# Designing a minibinder against an SMI1/KNR4 family protein

Target, an SMI1/KNR4 family protein from Actinomycetes: MERIEFRTIERELGVGGLLPTLVPYLNGVALPDLVRRVELPSARREGNPDLAGGYAGLLKDEVCWPSRHYLGDPVLSHFGTGDTVLLGCVCGEWGCWPFTAIVRVTADRVAWSGYRTGYREWDYRELRDIAFDRSQYEQALRATVD

Starting minibinder, 83 residues: RFDEIFKKLEDLARKAGATEEEIKEISDNLQEIIEVPEEEAYKYYLKLMKKHHEASVRNGKDPYDEGMKMRDIVKEAVEKLNQ

This is the structural model for those sequences.
Amino acid sequence: MERIEFRTIERELGVGGLLPTLVPYLNGVALPDLVRRVELPSARREGNPDLAGGYAGLLKDEVCWPSRHYLGDPVLSHFGTGDTVLLGCVCGEWGCWPFTAIVRVTADRVAWSGYRTGYREWDYRELRDIAFDRSQYEQALRATVD
Amino acid sequence: RFDEIFKKLEDLARKAGATEEEIKEISDNLQEIIEVPEEEAYKYYLKLMKKHHEASVRNGKDPYDEGMKMRDIVKEAVEKLNQ
């Protein structure tokens, strides 16, 4: 099972300087970097490799604990199935370029699956379903309050 | 100056199909802040970006391209202010 952290990454998302965002890190690797590896073949076929992994984290104030956004009750969702938004557009409005997963929570695990990006039909099978120990996952979320 | 930046962003939102009522709601908040402090400018920016995004989707425009146009306007304007 993967270890998760939600790191605060300050990012320029418009006017007003740097804004705090939350970025998931899996075993110390930023989620956008993991996603880039899978997206790169598709982005190259479009002639724009910079699309691959070209996401920002979500605004911390919208998704930090005590929000259950990452625990299967998303406050930011996309598609008709209510998929959880994990990353958003670098423009500052997440909906312009969202990366989503189906987040399933059981008694002892959290699982991510069914990955999509909002405005392309790209193949994410190489990212594979990811499982987390629920206790560790929740500990990481509780740390986002501060 | 933030006023000049926001006028350009509002014009882009109108071109994407944002209604005058949508723009007026946001711009009325700006008119109450004659000198917009930096810590409030991002709130206005995010509200305007959301309306622009909703209009882009409603009118069949590419939401990524439209979002990046808004970001590019801001980047260019901020660079000029720092000169």

The site consists mostly of target loops. Target Gly14, Val15 and Gly16, with nearby Leu19, offer backbone groups and aliphatic side chains to binder residues including Tyr42, Tyr45 and Val74. A cysteine-rich stretch from target Cys89 to Trp97, which includes the acidic Glu93, meets binder helices 3 and 4. At the start of helix 4, binder Pro63 rests on target Tyr119, and binder Tyr64 lies against target Leu51, Cys89 and Trp97.

All structures and binding effects here come from computation rather than measurement. Each variant is made from, and compared with, the best design so far, called the baseline. Mutations are always in the binder.

## Helix 3 and the target loops

True or false: the Y42F variant would outperform the baseline in predicted binding.

Result: False, the two are predicted to tie. Binder Tyr42, on helix 3, lies against target Leu19. Phenylalanine drops the hydroxyl, keeps that contact and also reaches target Gly16, while small gains and losses occur elsewhere. The hydroxyl appears dispensable, but the mutation is not carried forward.

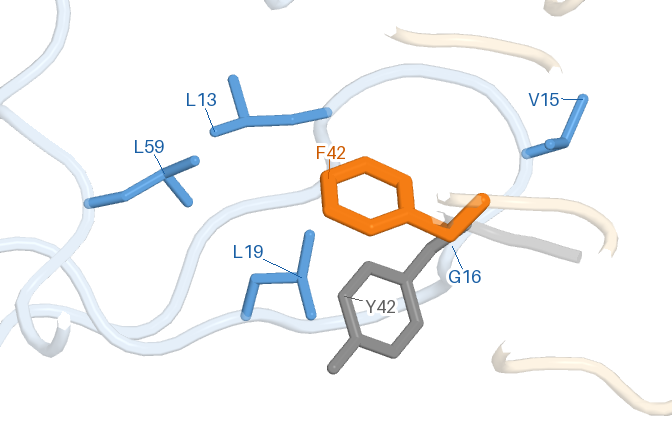
Y42F is shown with the old side chain in gray, the new one in orange and target residues, including Gly16 and Leu19, in blue. Throughout, dashed lines are the polar contacts of just the one model drawn; the text follows the consensus of the predictions, so the two can differ.

Is the K50Y variant predicted to be the better binder?

Result: No, it is predicted to be far worse. Binder Lys50, on helix 3, only grazes target Glu93, yet the tyrosine variant cannot be placed reliably on the target. Losing a positive charge near that acid may matter, since electrostatic attraction does not require tight packing. Lys50 stays.

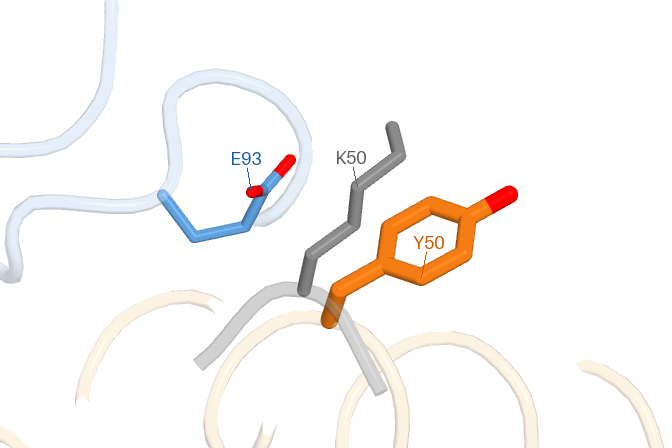
K50Y is shown beside target Glu93.

## Helix 4 and the cysteine-rich stretch

Do the mutations Y64W+G67F help or harm predicted binding?

Result: They harm it. Binder Tyr64 touches target Leu51, Cys89 and Trp97, and its backbone hydrogen-bonds to that of target Cys96. Tryptophan retains only target Leu51 and Trp97. Binder Gly67 hardly reaches target Cys91 and Cys96, whereas phenylalanine meets target Cys89 and Val90. Among other shifts, binder Met68 loses target Val90. The added bulk may crowd helix 4, but neither mutation can be blamed alone, and both are dropped.

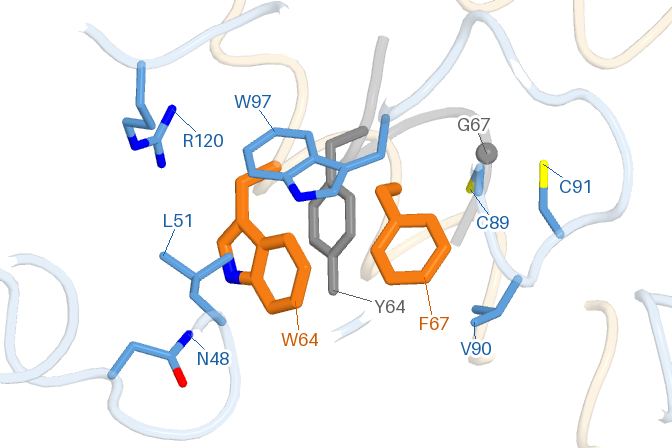
Y64W+G67F is shown with target Leu51, Cys89, Val90 and Trp97.

True or false: R71K is expected to bind the target better than the baseline.

Result: False, a tie is expected. Binder Arg71, on helix 4, lies along target Val90 and Cys91, and lysine does the same. Binder Ile5 also picks up target Val15. Either long, positively charged side chain seems able to cover this surface, and the baseline keeps arginine.

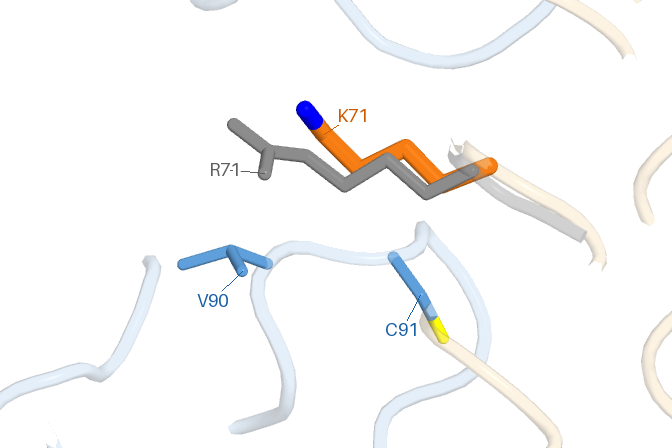
R71K is shown with target Val90 and Cys91.

Is the G67A variant predicted to be the better binder?

Result: Yes, it is predicted to be better. Binder Gly67 has no side chain and only brushes target Cys91 and Cys96, while alanine's methyl group settles against both. Binder His53 loses target Glu93, and binder Tyr64 loses target Cys89. The methyl probably fills a small nonpolar gap, and alanine's greater preference for helices may also steady helix 4. G67A enters the baseline.

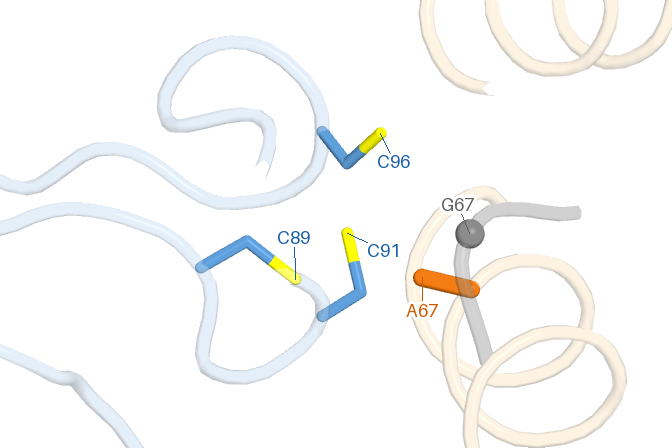
G67A is shown with target Cys89, Cys91 and Cys96.

## The flanks of the site

Does H53Y+V74A help or harm modelled binding?

Result: It harms it. In the current baseline, binder His53 on helix 3 touches target Gly95, Cys96 and Tyr119, hydrogen-bonding to the Gly95 backbone and to Tyr119. Tyrosine lies against target Glu93, Gly95 and Cys96 without those bonds. On helix 4, shortening binder Val74 keeps target Gly14 but gives up target Val15. Either loss could be responsible, and neither mutation is kept.

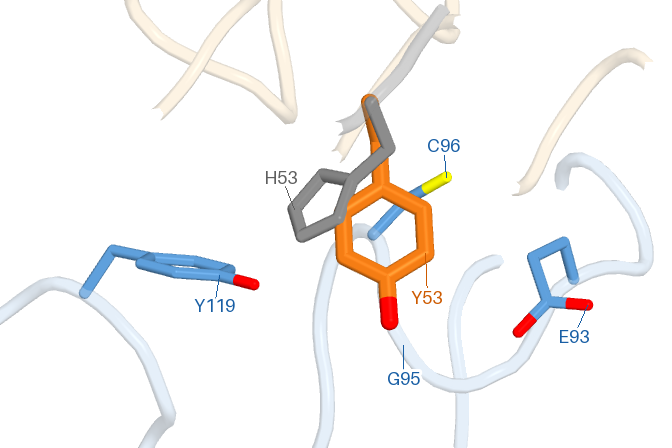
H53Y is shown with target Glu93, Gly95, Cys96 and Tyr119.

True or false: the E38Q variant would beat the baseline in computed binding.

Result: False, they come out about level. Binder Glu38, on helix 3, has no stable target contact in this baseline. Glutamine, whose amide can donate hydrogen bonds, bonds to the backbone of target Val15 and Gly16. Such bonds may simply replace those made with water, leaving little net gain. Glu38 remains.

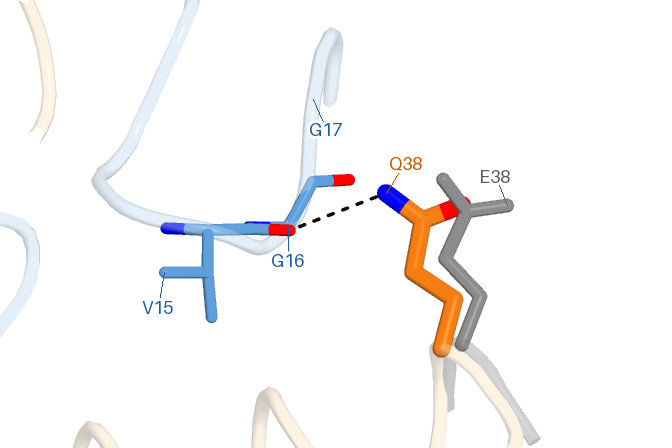
E38Q is shown with target Val15, Gly16 and Gly17.

Is P63M+Y64R predicted to bind better than the baseline?

Result: No, it is predicted to bind far worse. Binder Pro63 rests on target Tyr119, and binder Tyr64 on target Leu51 and Trp97. With both replaced, no dependable bound arrangement emerges. Trading rings for flexible chains, one of them charged, may suit this largely nonpolar surface poorly, though the effects cannot be separated. The baseline stands.

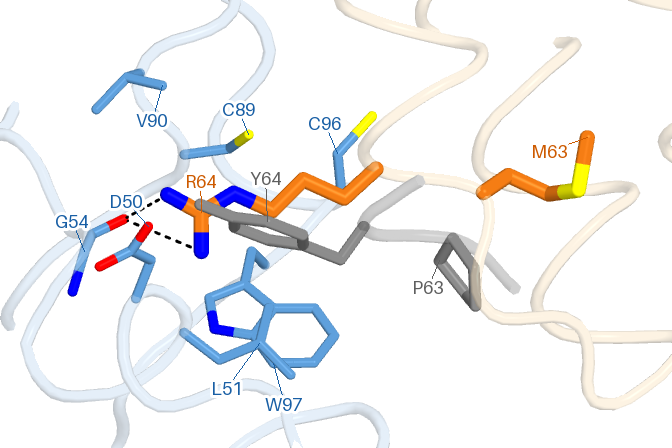
P63M+Y64R is shown with target Leu51, Cys96 and Trp97.

Is V57F+Y64S expected to help or harm binding?

Result: It is expected to harm it greatly. In the baseline, binder Val57 on helix 3 touches target Tyr119, while binder Tyr64 covers target Leu51 and Trp97. The variant's placement is too uncertain to read new contacts. Serine may leave that surface uncovered, phenylalanine may crowd target Tyr119, or both may happen. The pair is discarded.

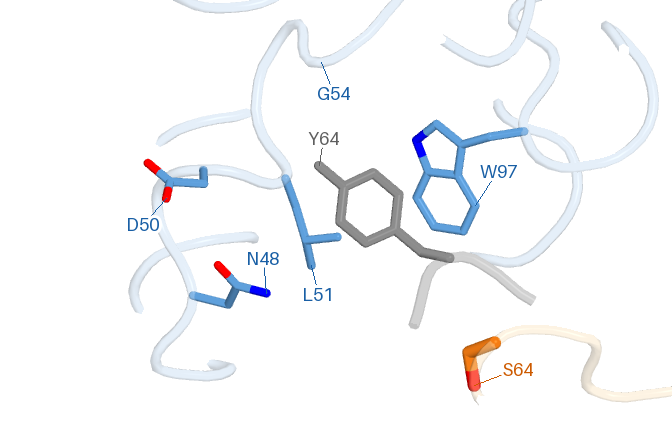
Y64S is shown near target Leu51 and Trp97, with the variant laid onto the earlier design's pose.

## Around target Leu19 and Tyr119

True or false: Y42Q is predicted to outperform the baseline.

Result: False, the prediction is a tie. Binder Tyr42 now touches target Val15 and Leu19. Glutamine contacts target Gly16 and Leu19 and hydrogen-bonds to the backbone of target Gly16, Gly17 and Leu18. Among changes elsewhere, target Tyr119 loses its hydrogen bond with binder His53 and its contact with binder Val57. The gains and losses may cancel, and the baseline is unchanged.

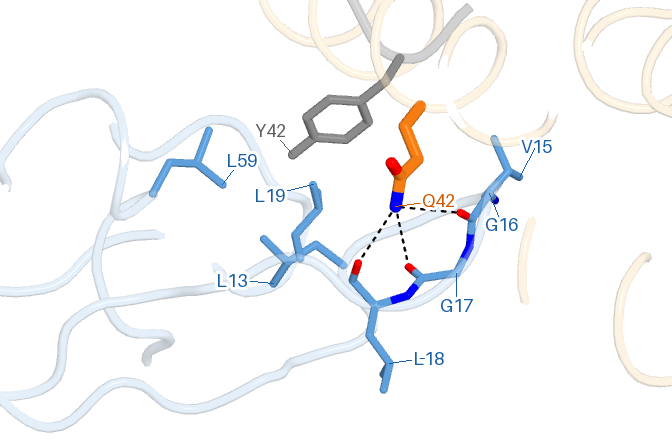
Y42Q is shown with target Gly16, Gly17, Leu18 and Leu19.

Is the Y42I variant predicted to be the better binder?

Result: No, it is predicted to be comparable. Isoleucine reaches target Val15 and Leu19 just as binder Tyr42 does. A branched aliphatic side chain apparently covers this patch about as well as tyrosine, suggesting that an aromatic ring is not essential. The mutation is not adopted.

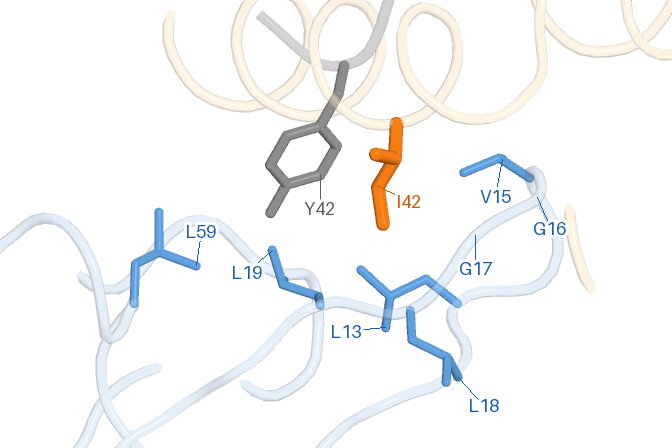
Y42I is shown with target Val15, Leu19 and Leu59.

Does P63S help or harm predicted binding?

Result: It harms it severely. Binder Pro63 sits against the ring of target Tyr119, and the serine variant finds no convincing position on the target. A polar hydroxyl may be a poor substitute for nonpolar surface here, or the start of helix 4 may change shape. Without reliable new contacts the cause stays open. Pro63 is retained.

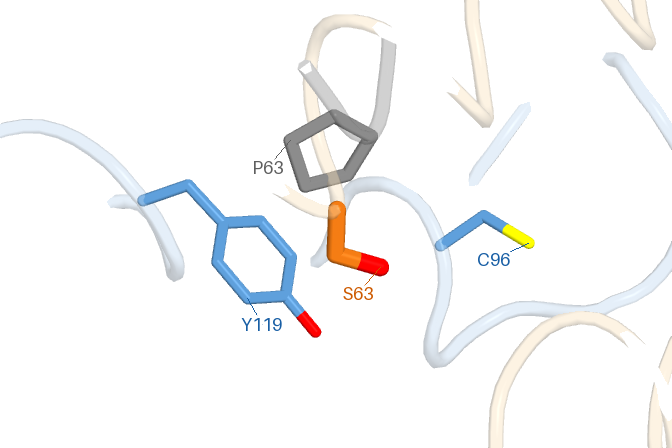
P63S is shown with target Cys96 and Tyr119.

True or false: R14K+Y42F would outperform the baseline in modelled binding.

Result: True, it is predicted to outperform it. Binder position 14, on helix 1, makes no lasting target contact as arginine or lysine. Binder Phe42 keeps tyrosine's contacts with target Val15 and Leu19 and adds target Gly16 and Leu59, while binder Leu46 gains target Glu93.

Fuller nonpolar packing is a plausible reason. However, Y42F alone ties in the starting design, so a contribution from R14K or from the G67A background cannot be excluded. Both mutations join the baseline.

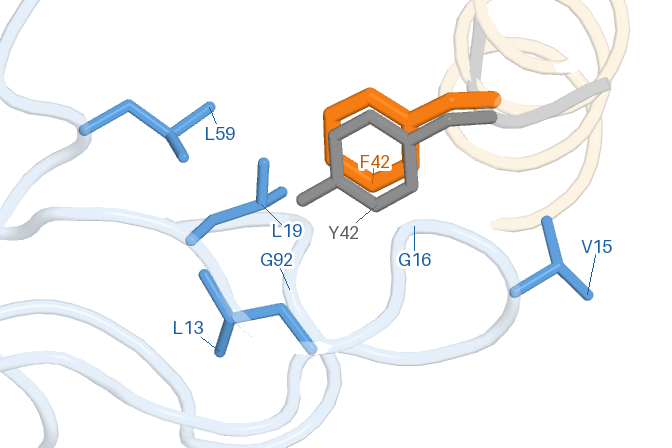
Y42F is shown with target Val15, Gly16, Leu19 and Leu59.

Is F42P+H53I predicted to be the better binder?

Result: No, it is predicted to be worse. Proline at binder position 42 keeps target Val15, Gly16 and Leu19 but loses target Leu59, and it may strain helix 3. Isoleucine at binder position 53 touches only target Cys96 and cannot supply histidine's hydrogen bonds to target Gly95 and Tyr119. Either mutation could contribute, and both are set aside.

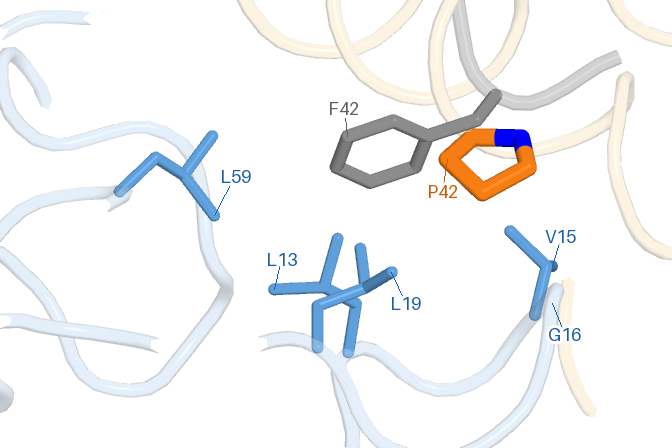
F42P is shown with target Val15, Gly16, Leu19 and Leu59.

## Across the face of helices 3 and 4

Does A41R help or harm computed binding?

Result: It helps, by a large margin. Binder Ala41, on helix 3, only skims target Val15, and arginine makes similarly light contact with target Val15 and Gly16. Elsewhere, binder Glu38, Met68 and Arg71 gain target Gly16, Cys91 and Gly14, respectively. Binder Phe2 and Phe6 lose target Val15, and binder Phe42 loses target Gly16.

The binder may sit a little differently, but arginine's own contacts do not explain so large a predicted gain. A41R is carried into the baseline.

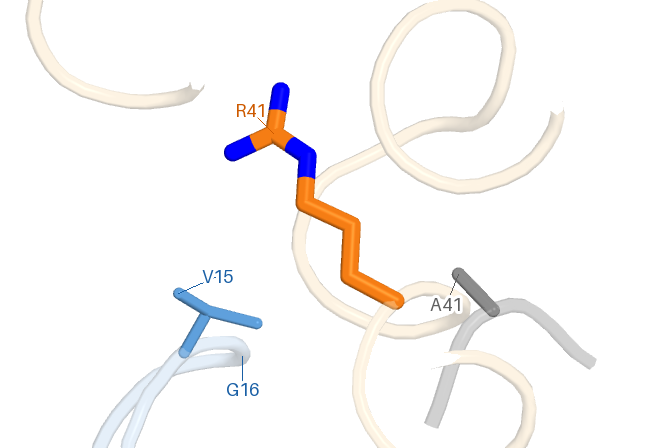
A41R is shown with target Val15 and Gly16.

True or false: F42H+H53V is expected to bind better than the baseline.

Result: False, it is expected to fall far short. Binder Phe42 now nestles among target Leu13, Leu19, Leu59 and Gly92, of which the more polar histidine keeps only Leu19. Valine at binder position 53 touches target Glu93 and Cys96 but lacks the hydrogen bonds to target Gly95 and Tyr119. Weakening helix 3 at both places may explain the drop. Neither mutation is kept.

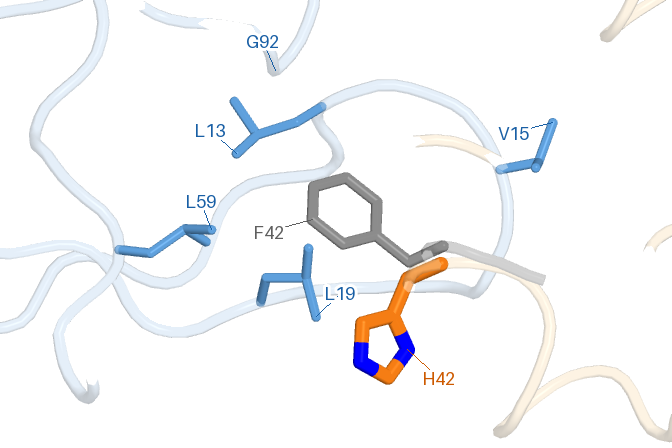
F42H is shown with target Leu13, Leu19, Leu59 and Gly92.

Is the A67L variant predicted to be the better binder?

Result: No, it is predicted to be far worse. Binder Ala67 fits against target Cys91 and Cys96. Leucine instead meets target Cys89 and Cys91, and neighbouring binder Met68 loses target Val90 and Cys91. The space seems to suit a methyl group and little more, which also fits the predicted decline of the variant containing G67F. Ala67 stays.

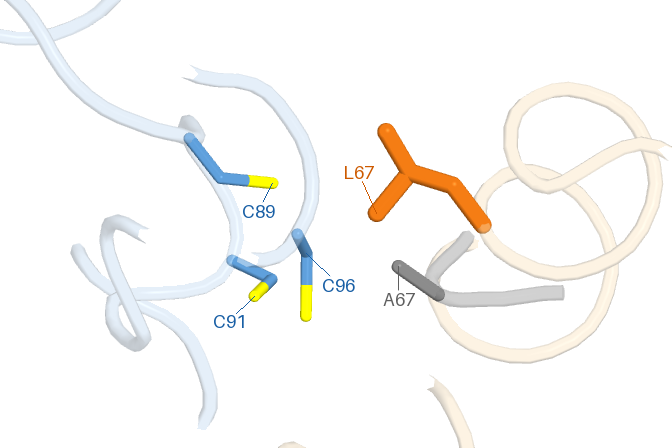
A67L is shown with target Cys89, Cys91 and Cys96.

Does R41Y+K50L help or harm predicted binding?

Result: It harms it greatly. In this baseline, binder Arg41 lightly touches target Val15 and Gly16, and binder Lys50 lies against target Glu93. The variant yields no trustworthy bound structure. Both mutations remove a positive charge from helix 3. The outcome agrees with K50Y in suggesting that lysine suits the nearby acid, but the share due to R41Y is unknown. The baseline holds.

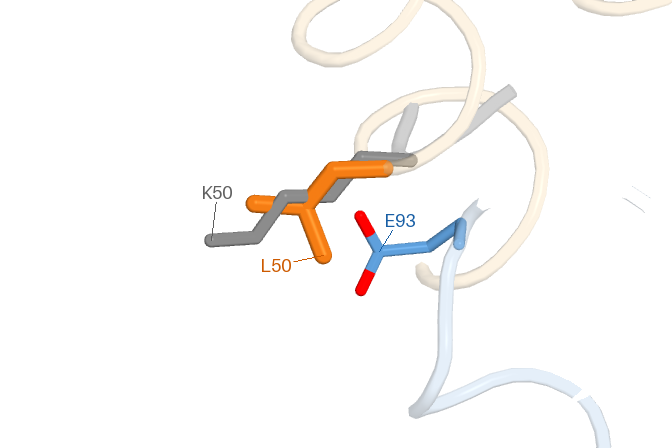
K50L is shown beside target Glu93.

True or false: the P63A variant would outperform the baseline in predicted binding.

Result: False, the two are predicted to tie. Alanine preserves binder Pro63's contact with target Tyr119, although binder Val74 loses target Val15. Set beside P63S, tested on an earlier baseline, this suggests that a small nonpolar side chain matters more than the proline ring itself. Pro63 remains.

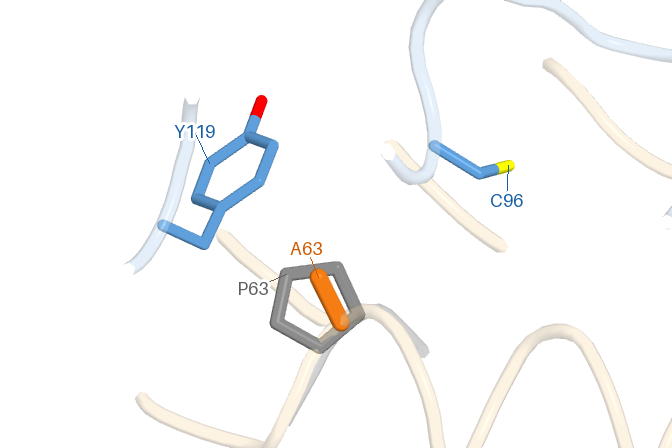
P63A is shown with target Cys96 and Tyr119.

## The whole interface

The best design overall carries R14K+A41R+Y42F+G67A. It is predicted to bind far better than the starting design, and its interface is modelled with confidence.

Final sequence: RFDEIFKKLEDLAKKAGATEEEIKEISDNLQEIIEVPEEERFKYYLKLMKKHHEASVRNGKDPYDEAMKMRDIVKEAVEKLNQ

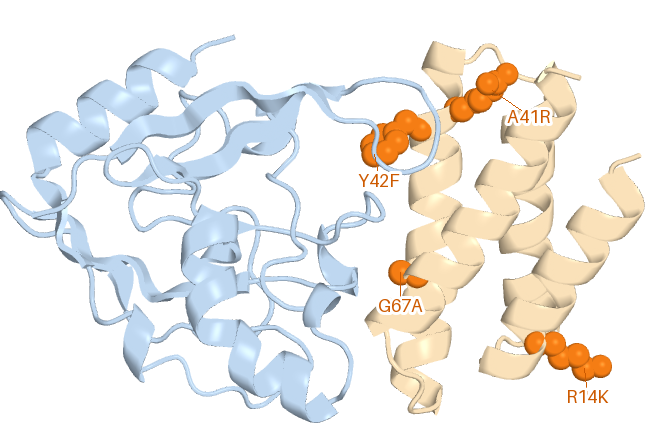
The final complex is shown with the target in pale blue, the binder in pale orange and the side chains of R14K+A41R+Y42F+G67A as orange spheres.

On binder helix 4, the predictions favor alanine at position 67 against target Cys91 and Cys96, and a compact nonpolar residue, proline or alanine, at position 63 against target Tyr119. They also support keeping binder Tyr64 over target Leu51 and Trp97, although it is only ever changed alongside another residue. Binder position 71 accepts arginine or lysine.

On binder helix 3, they favor Lys50 near target Glu93, and binder Arg41 for reasons the contacts leave unclear. Binder His53 appears well suited to hydrogen-bonding with target Gly95 and Tyr119, though that evidence also comes from paired mutations. Binder position 42 is more tolerant: tyrosine, isoleucine, glutamine and phenylalanine compare evenly in single swaps, and phenylalanine covers the target's leucine patch in the best design.

The predictions argue against bulk at binder position 67, serine at 63 and loss of the positive charge at 50, and more tentatively against replacing binder His53 or Tyr64. Extra hydrogen bonds to the backbone around target Gly16 bring no predicted gain by themselves, so the favored design keeps its existing polar contacts and fits closely, without crowding, against the target's cysteine-rich stretch.